Student: How does an antibody grip a surface where acidic side chains, which are costly to pull out of water, lie among greasy patches and exposed loop backbone? That is the problem posed by this site on a DUF2218 domain-containing protein from Actinomycetes.

The target sequence is: MPTTTLVTSVQLSKAEALEILSDALSASWVSDDPGEVTLALHDGVMLSIEVPKFGEDLPLTLDCHHRDPKVLEQVVNQVVSTLTGTLGWTIHIPL

The starting antibody Fv is: VH: EVQLVQSGAEVKKPGSSVKVSCKASGGNSNLRVVSWVRQAPGQGLEWMGGINRFFGTTNYAQKFQGRVTITADESTSTAYMELSSLRSEDTAVYYCARPDGGYSHLQLDSWGQGTLVTVSS VL: NFMLTQPHSVSESPGKTVTISCTRSSGNIEVFLVYWYQQRPGSAPTTVIYRNDTRPSGVPDRFSGSIDSSSNSASLTISGLKTEDEADYYCQSRDGKTNTAVFGGGTKLTVL

Modelled complex:
């Protein structure tokens, strides 16, 4: 499945990140199981959050995925625009 | 340091509407994120809805969906809550509240003084 | 929909410690941030804890918040109780499906 990883500049707990991202992206929780939390974005794109349990100095990482790579790219561009423009985050897309 | 000043008390008839204003002044006075909470006499707090202009969203509690409209005017630092089809059980103190430095309509750091709305025939 | 359940009232003597619980009926409490508010009679509420365990500026460090995942609950703990702590206390958390807020029913704290 096509996936785009966003490495952010921020140090947030999972709960803090979920609150900010759900508000910023108008997203809702697909599941509230702590090990399986995924936010539903528009056009069927899913966003999951990776926060290291230990070493709070590691950055928050977001994984966006969708079966259609063109839909994924379009939604990812909107996510990056919102996070950088509205929240002032720095985003790096590896590779 | 920010102050939220609400419009004065109102007495309304059943079936009418009320529009309560909330104006921010002093300190960091923006009202881009505002929630409205009410408290009936002797009862607890009840969240009604909120507007978040950073993200362009408005969310209403299901109980008030269709009866409540929340708006904000950033140029005047004023938010509004309008509740229609009033009934006696809508008698309550209505509060506006905002985050002081956050982006969430759930973070209620600064509160207005409250506006008593009495619904009686 | 979910509920946040608080005890109706708690009481304790000055100088002692009290804990007010807030139990979430569905959904995992550790996923959603919890906020705590104090309301004295005739006044608007004020925040005493935000984001589970963080105190706003001006709130004494005898106020603390915690999360217990095993009981699906949050707690507000007030140590060194003072008569000025006598108030109603409310927890609040998010409904993740609708992005709306839910308050607990409130707890009246009496300092005897």
């Amino acid at each position: 499945m096509p996936t785009t990883t966003l490495v952010t500049s921020v140090q947030l707990s999972k709960a803090e990140a979920l609150e900010i991202l759900s508000d910023a992206l108008s997203a809702s929780w697909v599941s509230d199981d702590p090990g399986e939390v995924t936010l539903a974005l528009h056009d069927g794109v899913m966003l999951s959050i990776e926060v290291p349990k230990f070493g709070e100095d590691l950055p928050l990482t977001l994984d966006c995925h969708h079966r259609d790579p063109k839909v994924l790219e379009q939604v990812v561009n909107q996510v990056v625009s919102t996070l950088t423009g509205t929240l002032g985050w720095t985003i790096h897309i590896p590779l | 340091e920010v102050q939220l000043v609400q419009s004065g008390a109102e007495v309304k008839k059943p079936g009418s509407s009320v529009k309560v204003s909330c104006k921010a002044s002093g300190g960091n006075s923006n009202l881009r994120v505002v929630s409205w909470v009410r408290q009936a006499p002797g009862q607890g707090l009840e969240w009604m809805g909120g507007i978040n202009r950073f993200f362009g969203t408005t969310n209403y509690a299901q109980k008030f969906q269709g009866r409540v409209t929340i708006t904000a005017d950033e140029s005047t630092s004023t938010a509004y809550m309008e509740l229609s089809s009033l009934r006696s059980e809508d008698t309550a103190v209505y509060y506006c509240a905002r985050p002081d430095g956050g982006y969430s309509h759930l973070q209620l750091d600064s509160w207005g003084q409250g506006t008593l709305v009495t619904v009686s025939s | 929909n979910f509920m946040l359940t608080q005890p109706h009232s708690v009481s304790e003597s000055p100088g002692k410690t009290v804990t007010i619980s807030c139990t979430r009926s569905s959904g995992n409490i550790e996923v959603f941030l919890v906020y705590w508010y104090q309301q004295r009679p005739g006044s608007a509420p004020t925040t005493v804890i935000y984001r589970n365990d963080t105190r706003p500026s001006g709130v004494p460090d005898r106020f603390s918040g915690s999360i217990d995942s095993s009981s699906n609950s949050a707690s507000l703990t007030i140590s060194g109780l003072k008569t000025e702590d006598e108030a109603d206390y409310y927890c609040q958390s998010r409904d993740g499906k609708t992005n709306t807020a839910v308050f607990g029913g409130g707890t009246k704290l009496t300092v005897l």

Tutor: We can compare variants, each made from the baseline, the best design so far. All structures here, and all verdicts on whether binding rises, falls or holds, are computed rather than measured. Numbering runs sequentially along each chain, not by an antibody scheme. Binder residues are labelled heavy or light; the others are the target's.

Student: Trial 1 is light N99→T in CDR-L3, where asparagine hydrogen-bonds to the backbone of A27. What happens?

Tutor: It is predicted to weaken binding greatly. Threonine cannot be placed reliably, so the cause is uncertain, though its shorter, branched side chain may not reach that backbone.

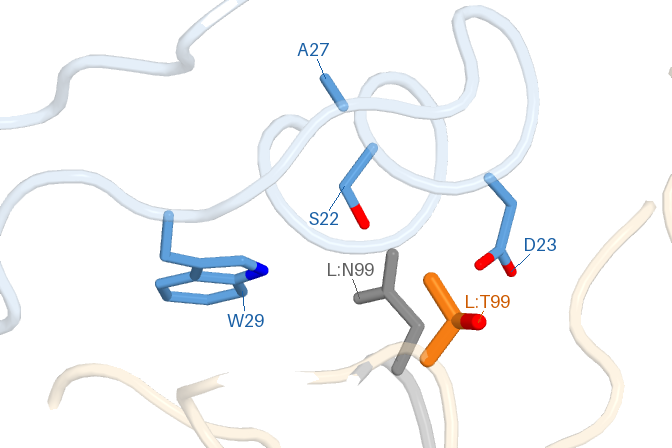
Light N99→T is shown near S22, D23, A27 and W29, with the old side chain gray, the new one orange and target residues blue. Here and below, any dashes link polar atoms that lie close in one sampled model; the text follows the consensus of the predictions, so the two can differ.

Student: Trial 2 is light E30→Q in CDR-L1. The glutamate rests against P34.

Tutor: The two are about level by the score, so the baseline stays. Glutamine only grazes A15 and P34, while light N28 loses its hydrogen bond to the D32 backbone and light R51 its packing on E16. The charge at light 30 seems dispensable.

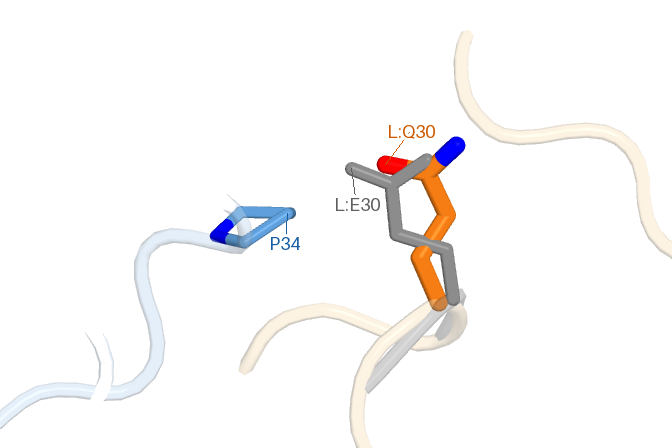
Light E30→Q is shown beside P34.

Student: What about trial 3, light G96→M? This CDR-L3 glycine just brushes S28 and W29.

Tutor: It underperforms in silico. No dependable pose emerges, but the loop may lack room for a side chain here.

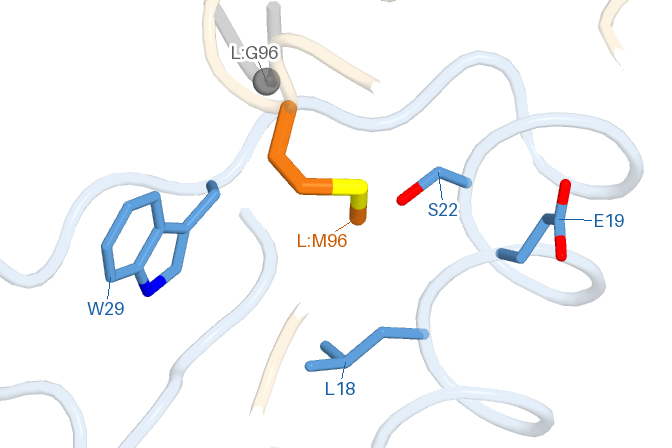
Light G96→M is shown with L18, E19, S22 and W29.

Student: Trial 4 is heavy F54→I in CDR-H2, where phenylalanine lightly touches T86.

Tutor: It is superior by the score and becomes the baseline. Isoleucine touches T86 just as lightly, so local contacts don't explain the gain. Elsewhere, light F32 now packs against L18 and the light K97 backbone hydrogen-bonds to S28, while light E30 eases off P34, and light V31 off P34 and V37. The Fv may settle a little differently.

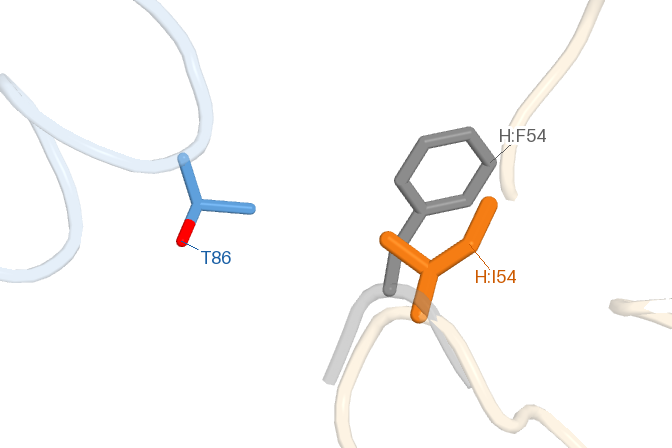
Heavy F54→I is shown beside T86.

Student: Trial 5 is light N99→K, replacing the asparagine that bonds to the A27 backbone.

Tutor: This is predicted to destabilize the complex. Lysine keeps that bond and leans on A27. Heavy S104 trades packing for a hydrogen bond to E19, light N28 engages D32, and light F32 slips off L18. These mixed changes offer no clear cause.

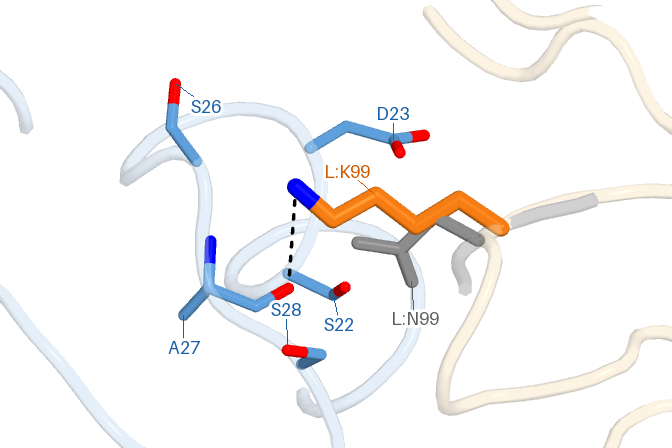
Light N99→K is shown with S22, D23, S26, A27 and S28.

Student: In trial 6, light V31→K replaces a CDR-L1 valine that skims A15, L18, W29, P34 and V37. How does it fare?

Tutor: It is far inferior by the score, and lysine has no trustworthy placement. A long, charged side chain plausibly fits badly among such largely nonpolar neighbours.

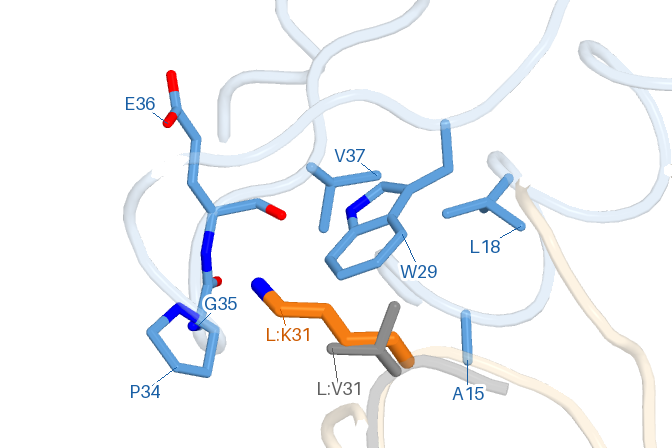
Light V31→K is overlaid on the baseline's pose, near A15, L18, W29, P34 and V37.

Student: Trial 7 is light N99→P, again at the partner of the A27 backbone.

Tutor: It underperforms badly in silico. The geometry is unresolved, but proline cannot donate a hydrogen bond and restricts the loop, and either could matter.

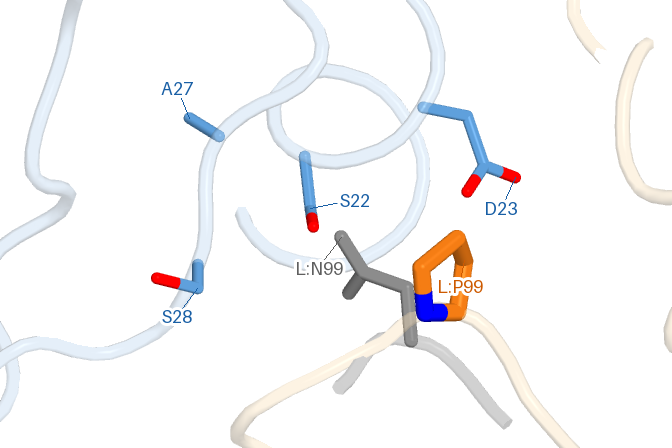
Light N99→P is shown with S22, D23, A27 and S28.

Student: Trial 8 is heavy S104→N in CDR-H3. The serine sits against E19.

Tutor: The mutation is predicted to weaken binding sharply. Yet asparagine hydrogen-bonds to E19, and light V31 gains contact with W29 and D32. The contacts don't account for the loss; perhaps fitting a larger polar group here costs more than its bond repays.

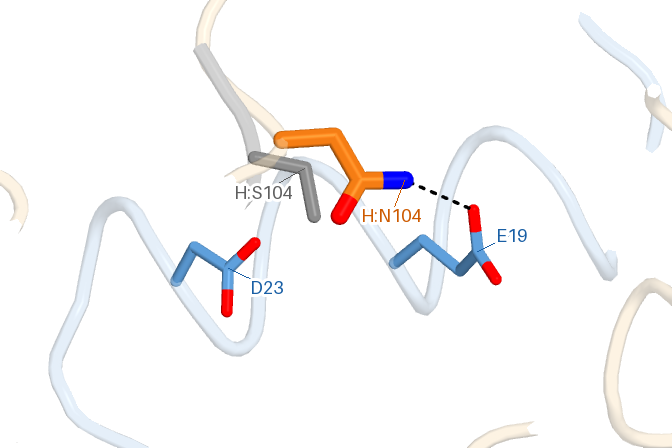
Heavy S104→N is shown with E19 and D23.

Student: And trial 9, light V31→N, at the valine lying loosely near L18, W29 and V37?

Tutor: Predicted binding is essentially unchanged, and valine stays. Asparagine hydrogen-bonds to K14 and nestles against L18, W29 and V37, but light F32 loses L18 and light K97 its bond to S28. Gains and losses may cancel. Polarity alone, then, probably wasn't lysine's problem here.

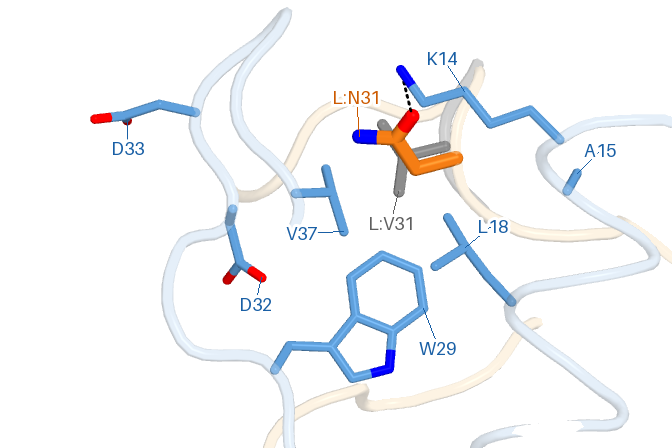
Light V31→N is shown with neighbours including K14, L18, W29 and V37.

Student: Trial 10 is light R94→I in CDR-L3. The arginine lies against E19 and forms a salt bridge with D23.

Tutor: It is predicted to destabilize the complex severely. There is no reliable pose to inspect, but isoleucine cannot form a salt bridge, and probably leaves these helix acids short of a positive partner.

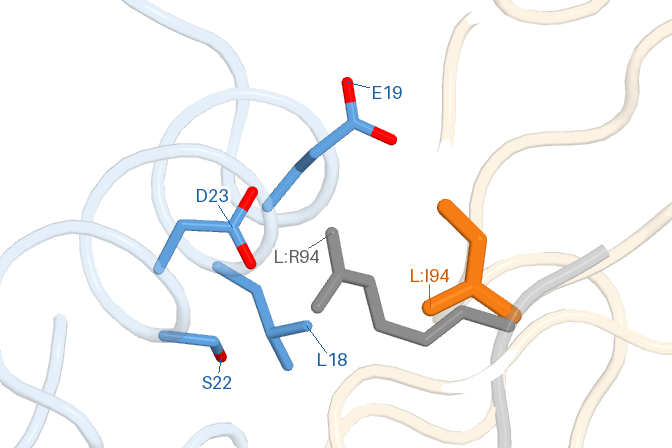
Light R94→I is overlaid on the baseline's pose, near L18, E19, S22 and D23.

Student: Trial 11 is light N28→W in CDR-L1. In this baseline, the asparagine hardly reaches P34.

Tutor: It is predicted to strengthen binding and joins heavy I54 in the baseline. Tryptophan lies against W29, D32 and P34, and light V31 closes onto W29 and P34. The broad ring likely covers loop surface that asparagine leaves open.

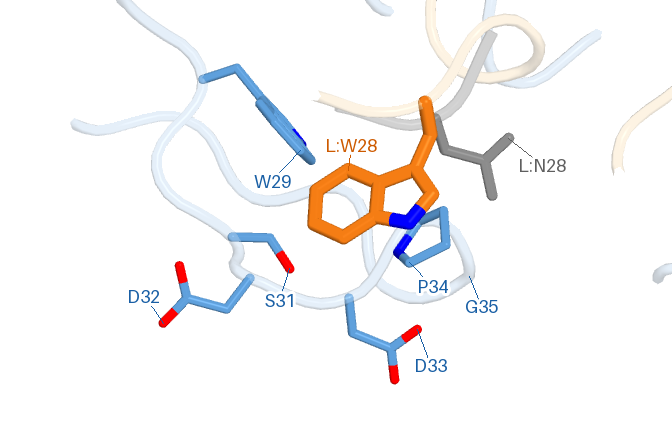
Light N28→W is shown with neighbours including W29, D32 and P34.

Student: Trial 12 is heavy S104→R. The serine now makes only glancing contact with E19 and D23.

Tutor: The variant is much inferior by the score. Arginine forms a salt bridge with E19 and meets I20, and heavy H105 hydrogen-bonds to D23. However, light R94 loses the bridge to E19 that it has in this baseline, so the two arginines may compete. Bulk may also matter, given the result with asparagine.

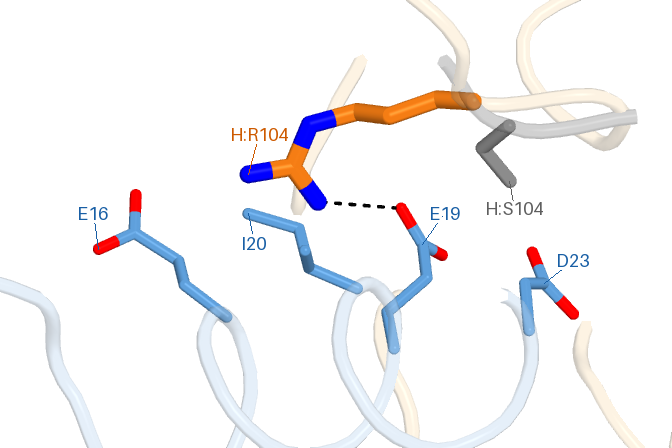
Heavy S104→R is shown with E16, E19, I20 and D23.

Student: Trial 13 is light G96→N. The glycine now shares a backbone-to-backbone hydrogen bond with W29.

Tutor: It underperforms by a wide margin in silico. Asparagine packs against W29 in place of that bond, while light W28 loses W29, light F32 loses L18, and light K97 loses its bond to S28. As with methionine, a side chain may prevent the loop's close approach.

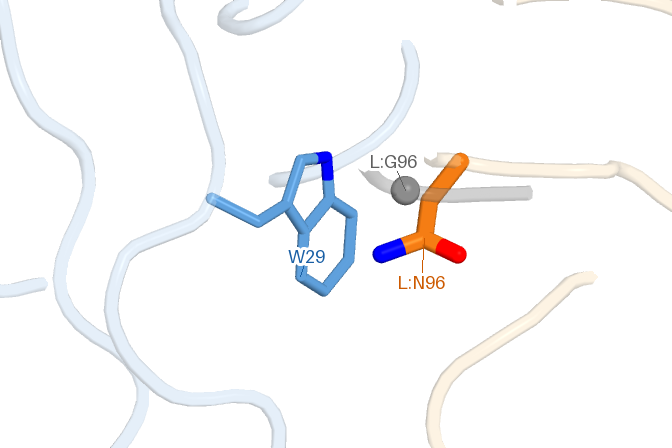
Light G96→N is shown beside W29.

Student: Trial 14 repeats light N99→K, now with light W28 present. The asparagine still bonds to the A27 backbone.

Tutor: Here it is predicted to weaken binding greatly. Lysine retains the bond and contacts S22 and A27, but light R94 loses its packing and salt bridge with E19, and light G96 its bond to W29. The longer side chain seems to hold its partner at the expense of the surrounding loop.

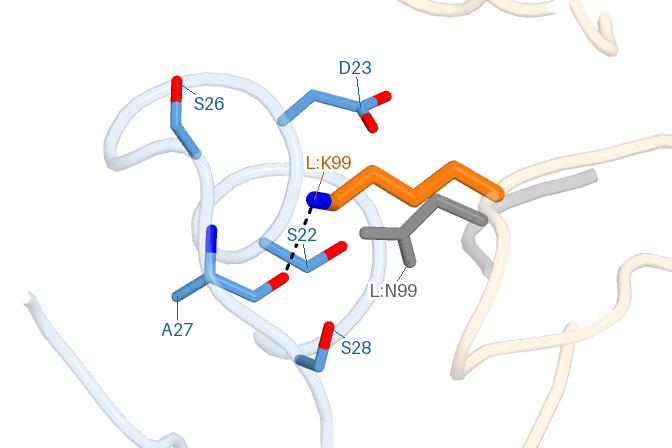
Light N99→K is shown among S22, D23, S26, A27 and S28.

Student: What of trial 15, heavy Y103→M? This CDR-H3 tyrosine rests on L87.

Tutor: It performs about equally in silico, and tyrosine is kept. Methionine also rests on L87, suggesting that nonpolar contact matters more than the ring or hydroxyl.

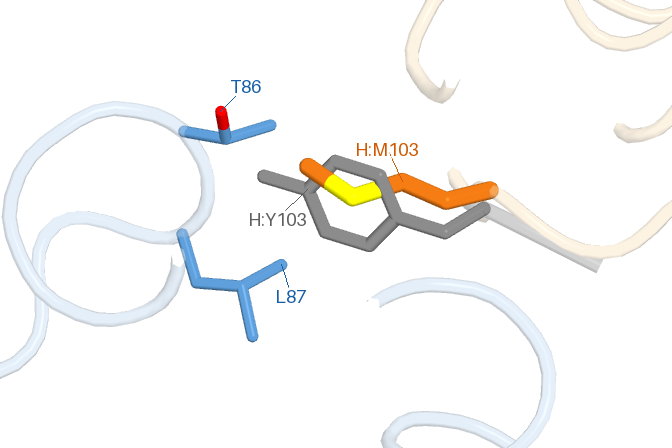
Heavy Y103→M is shown with T86 and L87.

Student: Trial 16 is heavy S104→M, at the serine that grazes E19 and D23.

Tutor: It is inferior by the score. Methionine presses against E19 and I20, and heavy H105 gains a hydrogen bond to D23. Since polar, charged and nonpolar replacements all fall behind, their shared fault is plausibly being larger than serine.

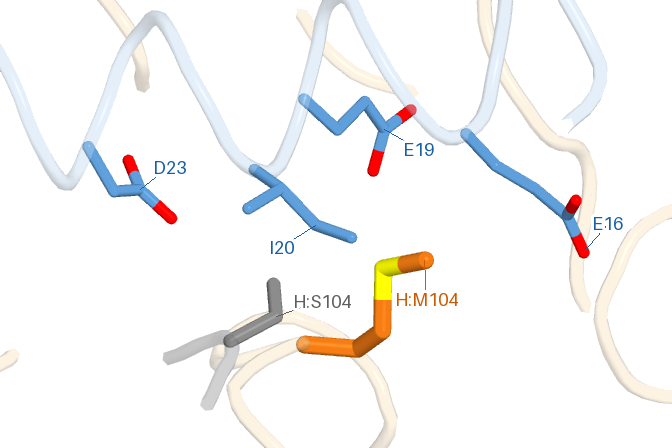
Heavy S104→M is shown with E16, E19, I20 and D23.

Student: Which design ranks highest overall?

Tutor: The one carrying heavy F54→I and light N28→W. It is far superior to the start by the score, with moderate confidence in its predicted interface.

Its sequence is: VH: EVQLVQSGAEVKKPGSSVKVSCKASGGNSNLRVVSWVRQAPGQGLEWMGGINRIFGTTNYAQKFQGRVTITADESTSTAYMELSSLRSEDTAVYYCARPDGGYSHLQLDSWGQGTLVTVSS VL: NFMLTQPHSVSESPGKTVTISCTRSSGWIEVFLVYWYQQRPGSAPTTVIYRNDTRPSGVPDRFSGSIDSSSNSASLTISGLKTEDEADYYCQSRDGKTNTAVFGGGTKLTVL

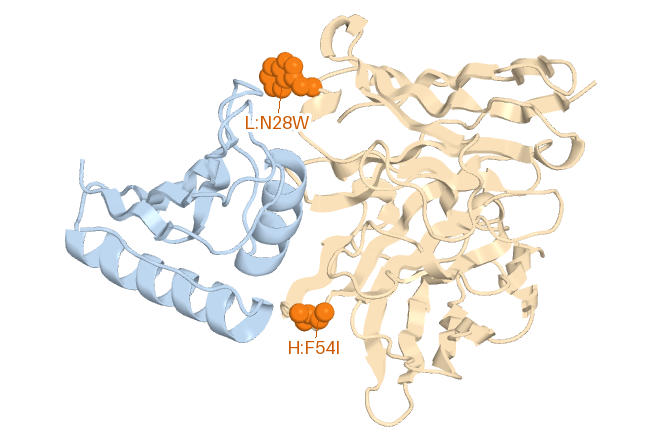
The whole final complex is shown with the target pale blue, the binder pale orange and side chains that differ from the start as orange spheres.

Student: So what does this target want from a binder?

Tutor: The predictions favor well-placed partners for its acidic helix, notably light R94 bridging E19 and D23. In the model, light R51 also pairs with E16, and light Y35 and the light L33 backbone bond to E19, though no trial varies those three.

Along the target's loop, they favor a broad aromatic at light 28, glycine at light 96 for backbone pairing with W29, and asparagine at light 99 for the A27 backbone. Light V31 and light F32 add packing around W29, with asparagine tolerated at light 31. Near T86 and L87, heavy F55 and heavy Y103 supply nonpolar contact, methionine can replace that tyrosine, and isoleucine is preferred to phenylalanine at heavy 54.

They disfavor enlarging heavy S104, placing lysine at light 31, and replacing light R94, light G96 or light N99, even where a replacement makes new contacts of its own.